Antibody Fv designs against a Nocardioides ACT domain-containing protein

A tryptophan, the only one in the target sequence, sits at the start of a helix, followed by two lysines. That helix, the loop before it and a nearby strand formed the site studied on this ACT domain-containing protein from Nocardioides. All structures and binding effects here were computed, and none were measured.

Target sequence: MTDQLPETLLITLSGKDRPGVTSTIFATLSRAGVEVVDIEQIVLRGRLILGVLVTAPRDWKKLSAAVVETAQALDMTVDVERGVGDNRSRAVAAPT

Starting Fv: VH: EVQLVESGGGVVQPGRSLRLSCAASEFTKSYPFMHWVRQAPGKGLEWVALILYGQNQEYYADSVKGRFTISRDNSKNTLYLQMNSLRAEDTAVYYCAREQFDPEDELFGMNVWGQGTTVTVSS VL: EIVMTQSPAFMSATPGDKVNISCKASQDIGRLLNWYQQKPGEAAIFIIQEASILAPGISPRFSGSGYGTDFTLTINNIESEDAAYYFCLQDDNDVYTFGGGTKVEIK

Predicted complex (target, then binder):
């Protein structure tokens, strides 16, 4: 894990927690061959909140579409945000 | 079966604004990528703008950046192109196009196009 | 900006011919090149994805090849219905770019 990660996708998923939701999303990511940089999963009152940060592949639009389609088939709210790979030490985390 | 119909074209003077609309017979729950593509008289195709899903991710050709704004209203199945500061070189037929990802085949392409609406910018 | 250069700008063919259309990118775009067909007075039709993958419903007489900067659309056994403009399109970044187009006429 370094400040040199050039481009990433932040995938945010939320909705009713059901068996197989998380594993289905990760199967989609695994088929794309991306590296998972970070993951946070919370279940509150039967609702899943999942954040996954992955390396952005060259065909990031195709990955984004696949993740959105998978999430929508699971009746989940999804957001995919492309991050600037040049962002040093997370601009949010560098308060000086 | 999905149909796109553009509207809002017309004749306007340079420096004026115009808003194009693209009505879809349906927006599917898969939230396709939506494009504007234009074609000047006697010329080839020029890509203008793209809006991804319901996310606020819009992309523009350099020739229109800062002057045009793409947007969509999923509740109305409608795509928009707000064109400000129009110039003579913006004269063209404007097409909306839907780019649908097919997860079975991993195919992407602008596979549905409208018939186009004509914008003429002249003094 | 990635510039896409097509050649020839115009060609005439006889039914049954094999036709090749060239598209060159100003920088390496991998396989992220698509082909579109536009008949006069109509909107375009998607025919080839990622240099070589035929779109559903498109005649197998169409094929594509290439990688990096040099790409070719091939039409085998050309028919009168293939008379059209052909455009390549790169989508390797946030901005899409069409080639200048190739007009194909059938005698």
């Amino acid at each position: 894990m370094t400040d040199q990660l050039p481009e990433t996708l932040l995938i945010t998923l939320s909705g009713k927690d059901r068996p197989g939701v998380t594993s289905t999303i990760f199967a989609t990511l695994s088929r794309a061959g991306v590296e998972v940089v970070d993951i946070e999963q919370i279940v509150l009152r039967g609702r899943l909140i999942l954040g996954v940060l992955v390396t952005a592949p060259r065909d990031w639009k195709k990955l984004s579409a696949a993740v959105v389609e998978t999430a929508q088939a699971l009746d989940m709210t999804v957001d995919v945000e492309r991050g600037v790979g040049d962002n040093r030490s997370r601009a949010v985390a560098a308060p000086t | 079966e999905v149909q796109l119909v553009e509207s809002g074209g017309g004749v306007v003077q340079p420096g004026r604004s115009l808003r194009l609309s693209c009505a879809a017979s349906e927006f599917t729950k898969s939230y396709p990528f939506m494009h504007w593509v234009r074609q000047a008289p006697g010329k080839g195709l020029e890509w203008v703008a793209l809006i991804l899903y319901g996310q606020n991710q819009e992309y523009y050709a350099d020739s229109v950046k800062g002057r045009f704004t793409i947007s969509r209203d999923n509740s109305k199945n409608t795509l928009y192109l707000q064109m400000n500061s129009l110039r003579a070189e913006d004269t063209a037929v404007y097409y909306c196009a839907r780019e649908q990802f097919d997860p079975e085949d991993e195919l992407f392409g602008m596979n549905v196009w409208g018939q186009g609406t004509t914008v003429t910018v002249s003094s | 900006e990635i510039v896409m250069t097509q050649s020839p700008a115009f060609m005439s063919a006889t039914p049954g011919d094999k036709v090749n259309i060239s598209c060159k990118a100003s920088q390496d775009i991998g396989r992220l090149l698509n082909w579109y067909q536009q008949k006069p007075g109509e909107a375009a039709i998607f025919i080839i994805q990622e240099a070589s993958i035929l779109a559903p419903g498109i005649s197998p007489r169409f094929s594509g090849s290439g990688y990096g900067t040099d790409f070719t659309l091939t039409i085998n056994n050309i028919e009168s219905e293939d008379a059209a403009y052909y455009f390549c399109l790169q989508d390797d970044n946030d901005v899409y770019t069409f080639g200048g187009g190739t007009k194909v006429e059938i005698k």

Numbering runs sequentially along each chain. Binder residues are marked VH or VL, and unmarked residues belong to the target. Each step was compared with the parent, meaning the best design up to that point.

Step 1 made VH F33W + Q55I, in CDR-H1 and CDR-H2. The starting Fv had no reliable placement on the target, so neither old residue had known partners. In a word, the predicted effect was neutral. The larger ring and added hydrophobic side chain left the placement uncertain, and the parent was kept.

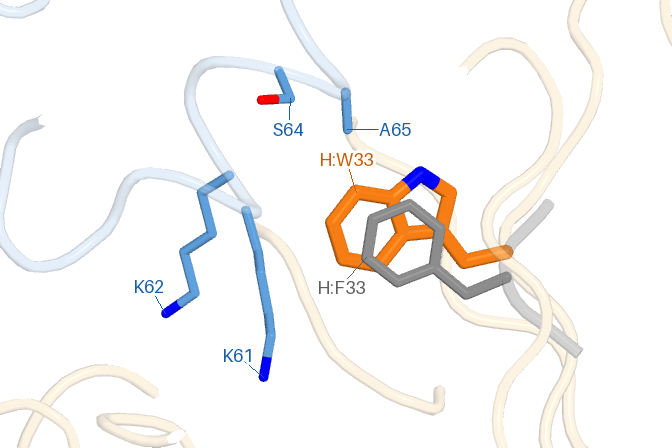
VH F33W near Lys61, Lys62, Ser64 and Ala65, with the old side chain gray, the new one orange and target residues blue. Only one of the repeated predictions is pictured each time, with dashes for its possible hydrogen bonds; the discussion ignores those that don't recur across predictions.

Step 2 put arginines into CDR-H3 and CDR-L1 with VH F101R + VL L32R, replacing hydrophobic residues whose contacts were unknown. With these mutations, the modelled complex weakened. It still lacked a dependable pose, though added positive charge may have suited this basic site poorly.

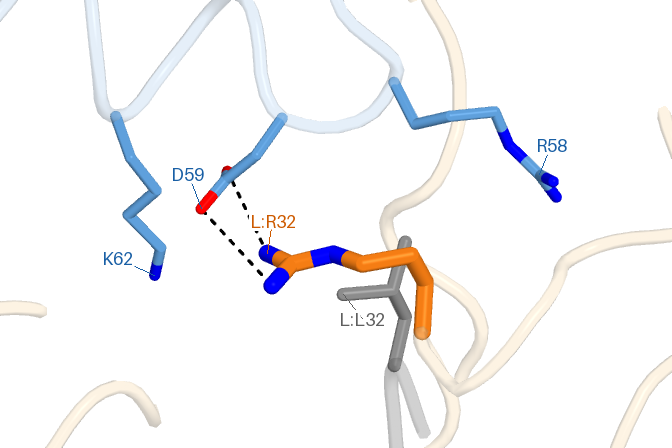
VL L32R near Arg58, Asp59 and Lys62.

Step 3 combined VH L52T + VL D94W, at CDR-H2 and CDR-L3 positions with no established partners. The variant seemed, by prediction, to bind less strongly than the parent. It had shed a hydrophobic side chain and an acid, but no trustworthy contacts showed whether either loss mattered.

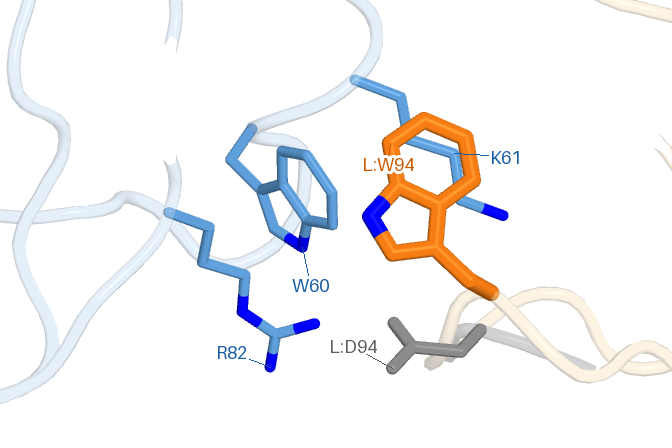
VL D94W near Trp60, Lys61 and Arg82.

Step 4, VH L52K + VL L32T, made two leucines polar, again with no contacts to go on. Compared with the parent, it was predicted to reduce affinity. The pose stayed unresolved, so lost hydrophobic surface was only a possible cause.

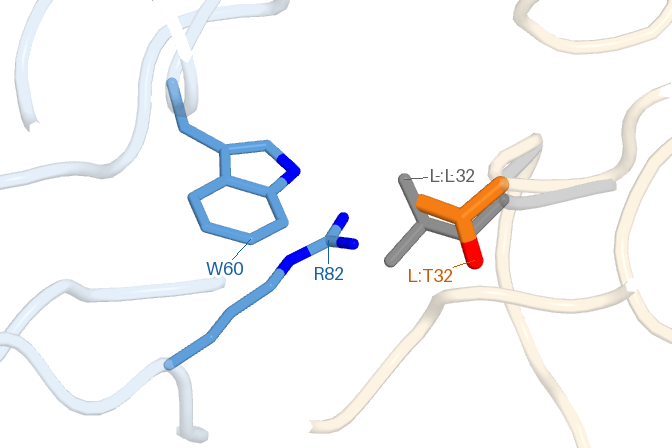
VL L32T near Trp60 and Arg82, with the old binder laid onto the new pose.

Step 5, VH S30W + VL E50T, enlarged a CDR-H1 serine and removed a CDR-L2 acid, neither with a known partner. The computed verdict was worse. No credible interface emerged to explain it.

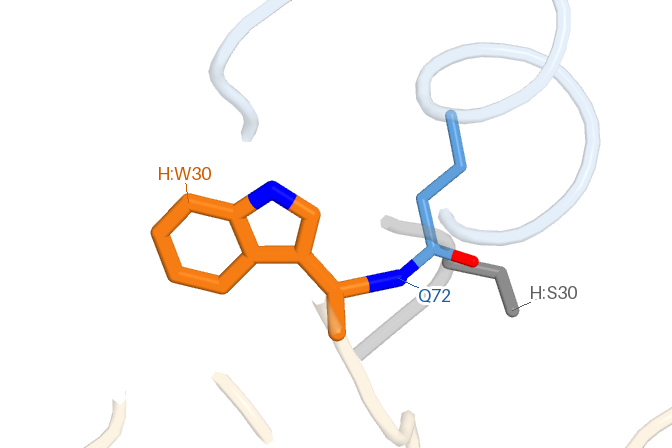
VH S30W near Gln72, with the old binder laid onto the new pose.

Step 6, VH K29Y + VL D28W, swapped charged residues of unknown role in CDR-H1 and CDR-L1 for aromatics. These changes weakened the predicted complex. The new rings found no reliable footing, and the starting Fv remained the parent.

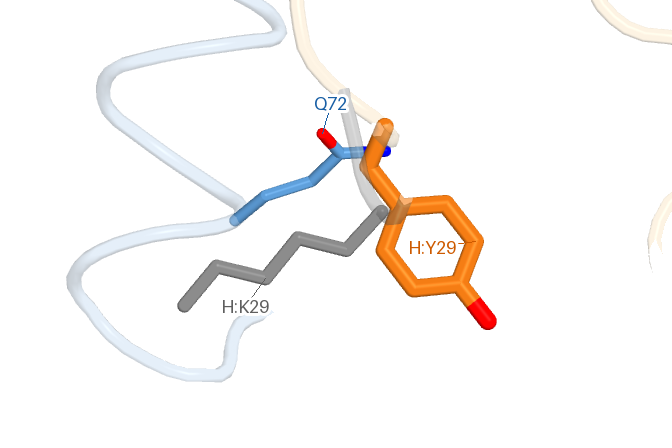
VH K29Y near Gln72.

Step 7 made VH F101Y + E106D, adding a hydroxyl and shortening an acid in CDR-H3, where contacts were still undefined. This variant appeared to bind far more strongly in the model and became the parent. The Fv now had a well-defined pose. VH Tyr101 lay against Lys62, Ala65 and Ala66 on the helix, while VH Asp106 gave Lys62 a salt bridge and a backbone hydrogen bond. Small alanines probably left room for a flat ring, although this step could not separate the two mutations.

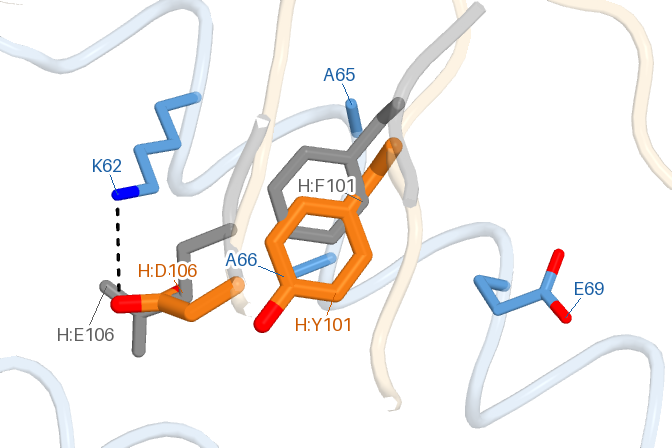
VH F101Y + E106D near Lys62, Ala65, Ala66 and Glu69.

Step 8 tried VH K29L + D106E. VH Lys29 had only grazed Gln72, whereas VH Asp106 had held Lys62. The pair was predicted to preserve affinity, and the parent stayed. VH Leu29 had no lasting contact and VH Glu106 merely brushed Arg31 and Lys62, but VH Tyr31 gained packing on Gln72 and VH Tyr53 a hydrogen bond to the Val78 backbone. Since restoring the glutamate cost little, VH Tyr101 had probably supplied most of the previous gain, unless these other changes masked a loss.

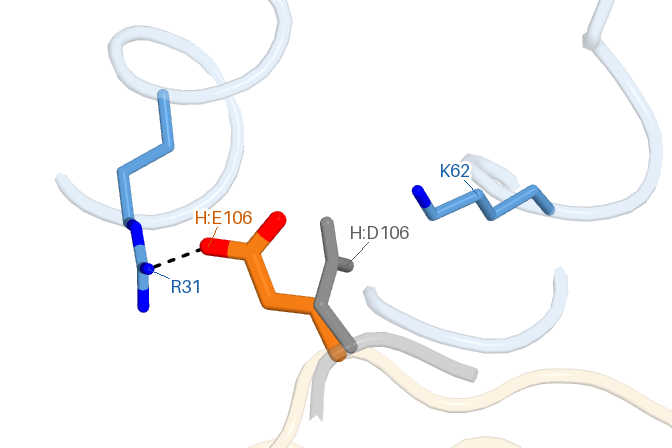
VH D106E near Arg31 and Lys62.

Step 9 made VH G54K + VL Y96E. The CDR-H2 glycine had scarcely reached Asp79, and the CDR-L3 tyrosine had rested on Lys61. The prediction came out better, and this design became the parent. VH Lys54 formed a salt bridge with Asp79, and VL Glu96 formed one with Lys61. VH Tyr53 traded packing on Val78 for hydrogen bonds to Asp79 and the Val80 backbone, VH Phe33 gained contact with Ser64, and VL Asp91 lost a backbone hydrogen bond to Lys61. Matching two target charges likely helped, though neither mutation was tested alone.

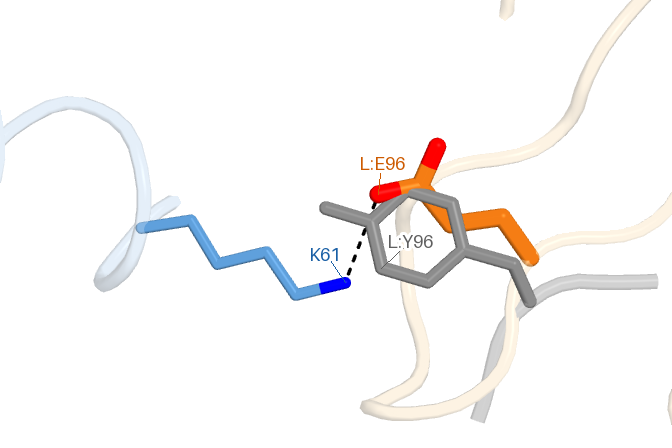
VL Y96E near Lys61.

Step 10 was VH F33W + VL E50Y. VH Phe33 had packed against Lys61, Ser64 and Ala65, and VL Glu50 had formed a salt bridge with Lys62 while sitting near the like-charged Asp59. The modelled complex weakened greatly. VH Trp33 touched Trp60, Lys61 and Ser64, while VL Tyr50 packed on Asp59 and Lys62 and hydrogen-bonded to Asp59. VH Pro103 reached Glu69, but VH Leu50 and VL Asp94 lost contacts with Lys61. Losing the salt bridge and crowding Lys61 may have outweighed the relief of repulsion.

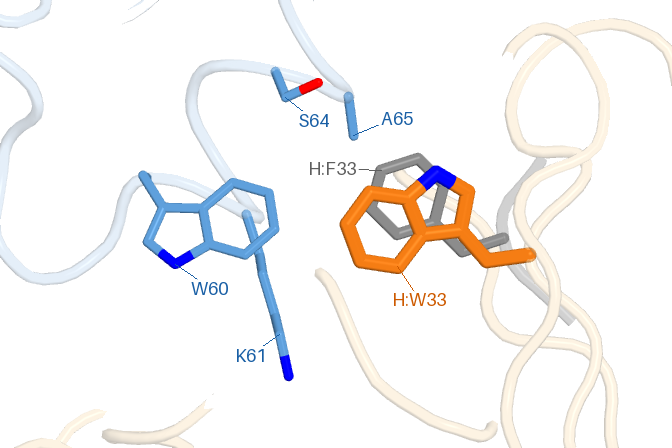
VH F33W near Trp60, Lys61, Ser64 and Ala65.

Step 11 made VH Y31N + VL R31N. The tyrosine had just skimmed Gln72, and the arginine had no steady partner. Predicted binding seemed about as strong as that of the parent, which was retained. VH Asn31 made a backbone hydrogen bond to Gln72 and VL Asn31 stayed clear of the target, suggesting that both positions were peripheral.

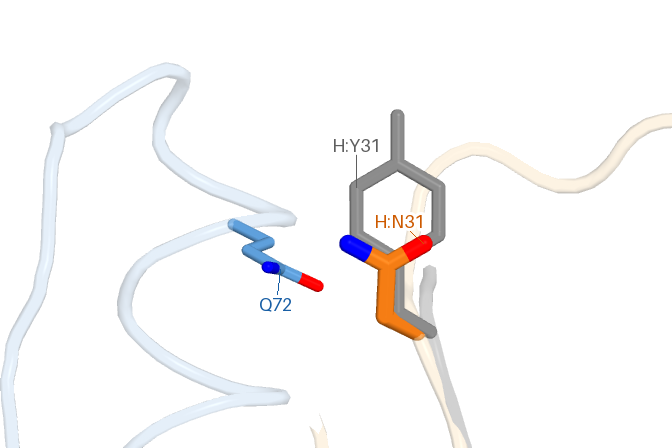
VH Y31N near Gln72.

Step 12 paired VH Y31N + Q57E, replacing the same lightly engaged tyrosine and a CDR-H2 glutamine that had hydrogen-bonded to the Val80 backbone. Affinity was expected to hold about level, leaving the parent in place. This time VH Asn31 only brushed Gln72, and VH Glu57 made no lasting contact. The glutamine's hydrogen bond was apparently dispensable.

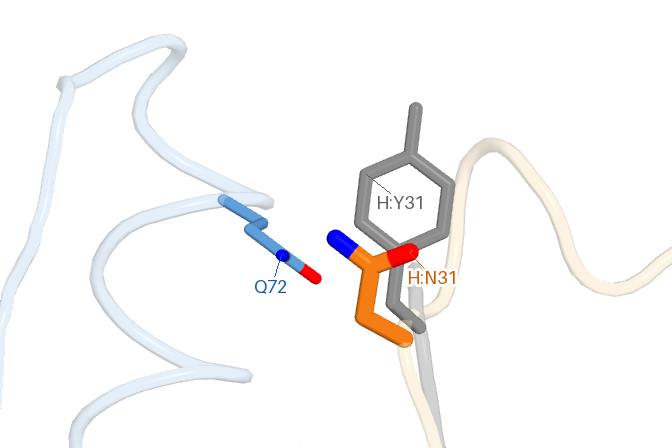
VH Y31N near Gln72.

Step 13 shrank two side chains with VH Y53V + VL L32V. VH Tyr53 had packed on Val68 and hydrogen-bonded to Asp79 and the Val80 backbone, while VL Leu32 had covered Arg58 and Asp59. The predicted result was much worse. VH Val53 lost steady contact and VL Val32 kept only Arg58, although VH Pro103 gained Glu69. Valine has neither tyrosine's reach nor its hydroxyl, so the lost link between helix and strand was a likely cause, alongside reduced loop packing.

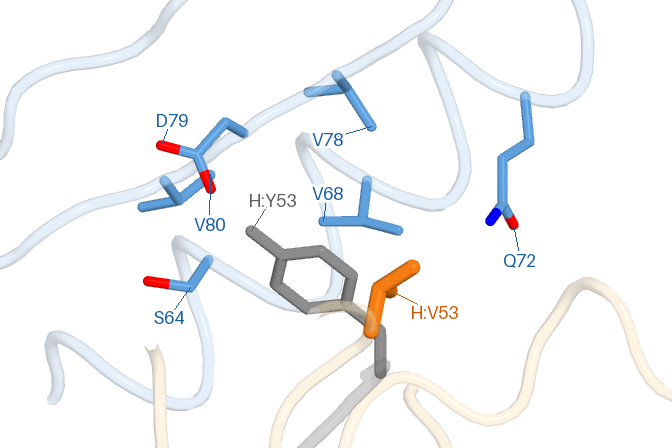
VH Y53V near Ser64, Val68, Gln72, Val78, Asp79 and Val80.

Step 14 was VH F33Y + VL D94W. VH Phe33 had lain on Lys61, Ser64 and Ala65, and VL Asp94 had made a salt bridge with Arg82 and a backbone hydrogen bond to Lys61. Together the mutations weakened the computed complex. VH Tyr33 packed on Lys61 and Ala65 and hydrogen-bonded to Ser64 and the Lys61 backbone. VL Trp94 packed on Trp60 and Arg82, while VH Leu52 lost Trp60. These gains perhaps could not repay the lost charge pair, which would fit step 3, where VL D94W also appeared.

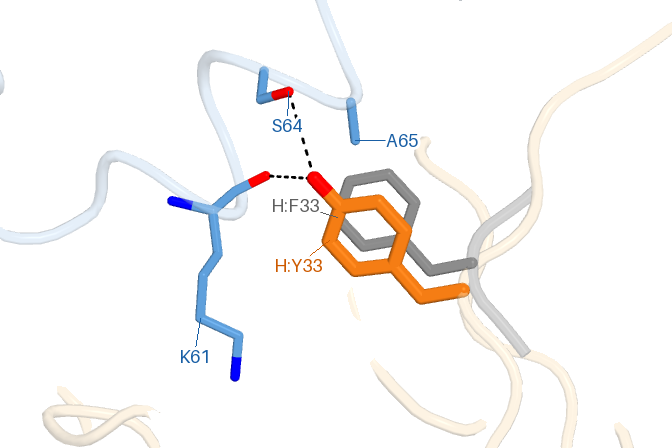
VH F33Y near Lys61, Ser64 and Ala65.

Step 15 made VH Y101E + VL D28W. VH Tyr101 had covered Lys62, Ala65 and Ala66, and VL Asp28 had held Arg58 through a salt bridge and a backbone hydrogen bond. The variant was predicted to bind far less strongly than the parent. It no longer had a reliable pose, plausibly because glutamate suited the alanine patch poorly and tryptophan could not offset the arginine's charge.

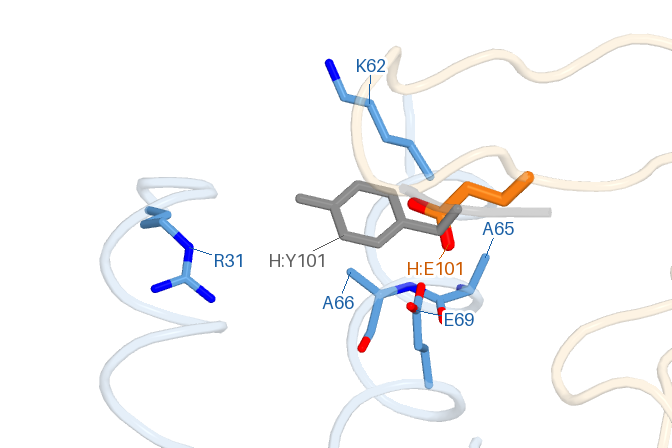
VH Y101E near Arg31, Lys62, Ala65, Ala66 and Glu69.

The best design was the one from step 9, carrying VH G54K + F101Y + E106D + VL Y96E. It had a confidently modelled interface and was predicted to bind far better than the starting Fv.

Final Fv: VH: EVQLVESGGGVVQPGRSLRLSCAASEFTKSYPFMHWVRQAPGKGLEWVALILYKQNQEYYADSVKGRFTISRDNSKNTLYLQMNSLRAEDTAVYYCAREQYDPEDDLFGMNVWGQGTTVTVSS VL: EIVMTQSPAFMSATPGDKVNISCKASQDIGRLLNWYQQKPGEAAIFIIQEASILAPGISPRFSGSGYGTDFTLTINNIESEDAAYYFCLQDDNDVETFGGGTKVEIK

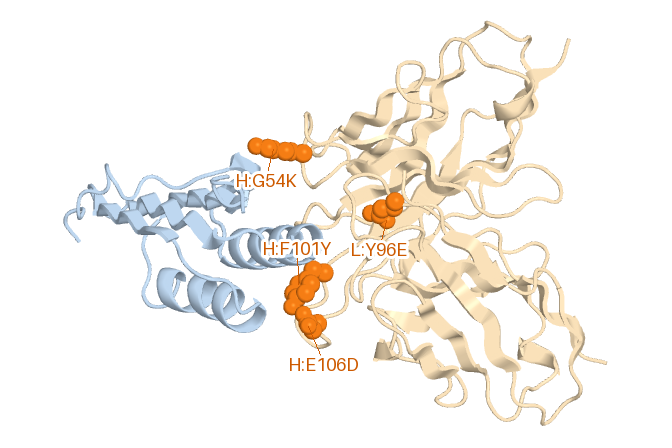
The final complex, with the target pale blue, the binder pale orange and side chains that differ from the start as orange spheres.

The predictions favored aromatic rings along the helix and opposite charges around them. VH Tyr101, VH Phe33 and VH Phe108 covered the surface around Ala65, and VH Tyr53 linked Val68 to the strand. VH Leu52 and VH Tyr59 packed on Trp60, and VL Leu32 on the preceding loop. Acids met the basic residues: VL Asp28 and VL Asp92 at Arg58, VL Asp91 and VL Glu96 at Lys61, VL Glu50 and VH Asp106 at Lys62, and VL Asp94 at Arg82. On the strand, Asp79 paired with VH Lys54.

In the favored design, VH positions 29, 31 and 57 and VL position 31 looked tolerant, and VH 106 accepted either acid. The predictions disfavored variants that charged VH 101, shortened VH Tyr53, replaced VH Leu52 or VL Leu32, enlarged VH Phe33 in the docked design, or removed the acids at VL 28, 50 or 94. Because every mutation came in a pair, these preferences remain inferences.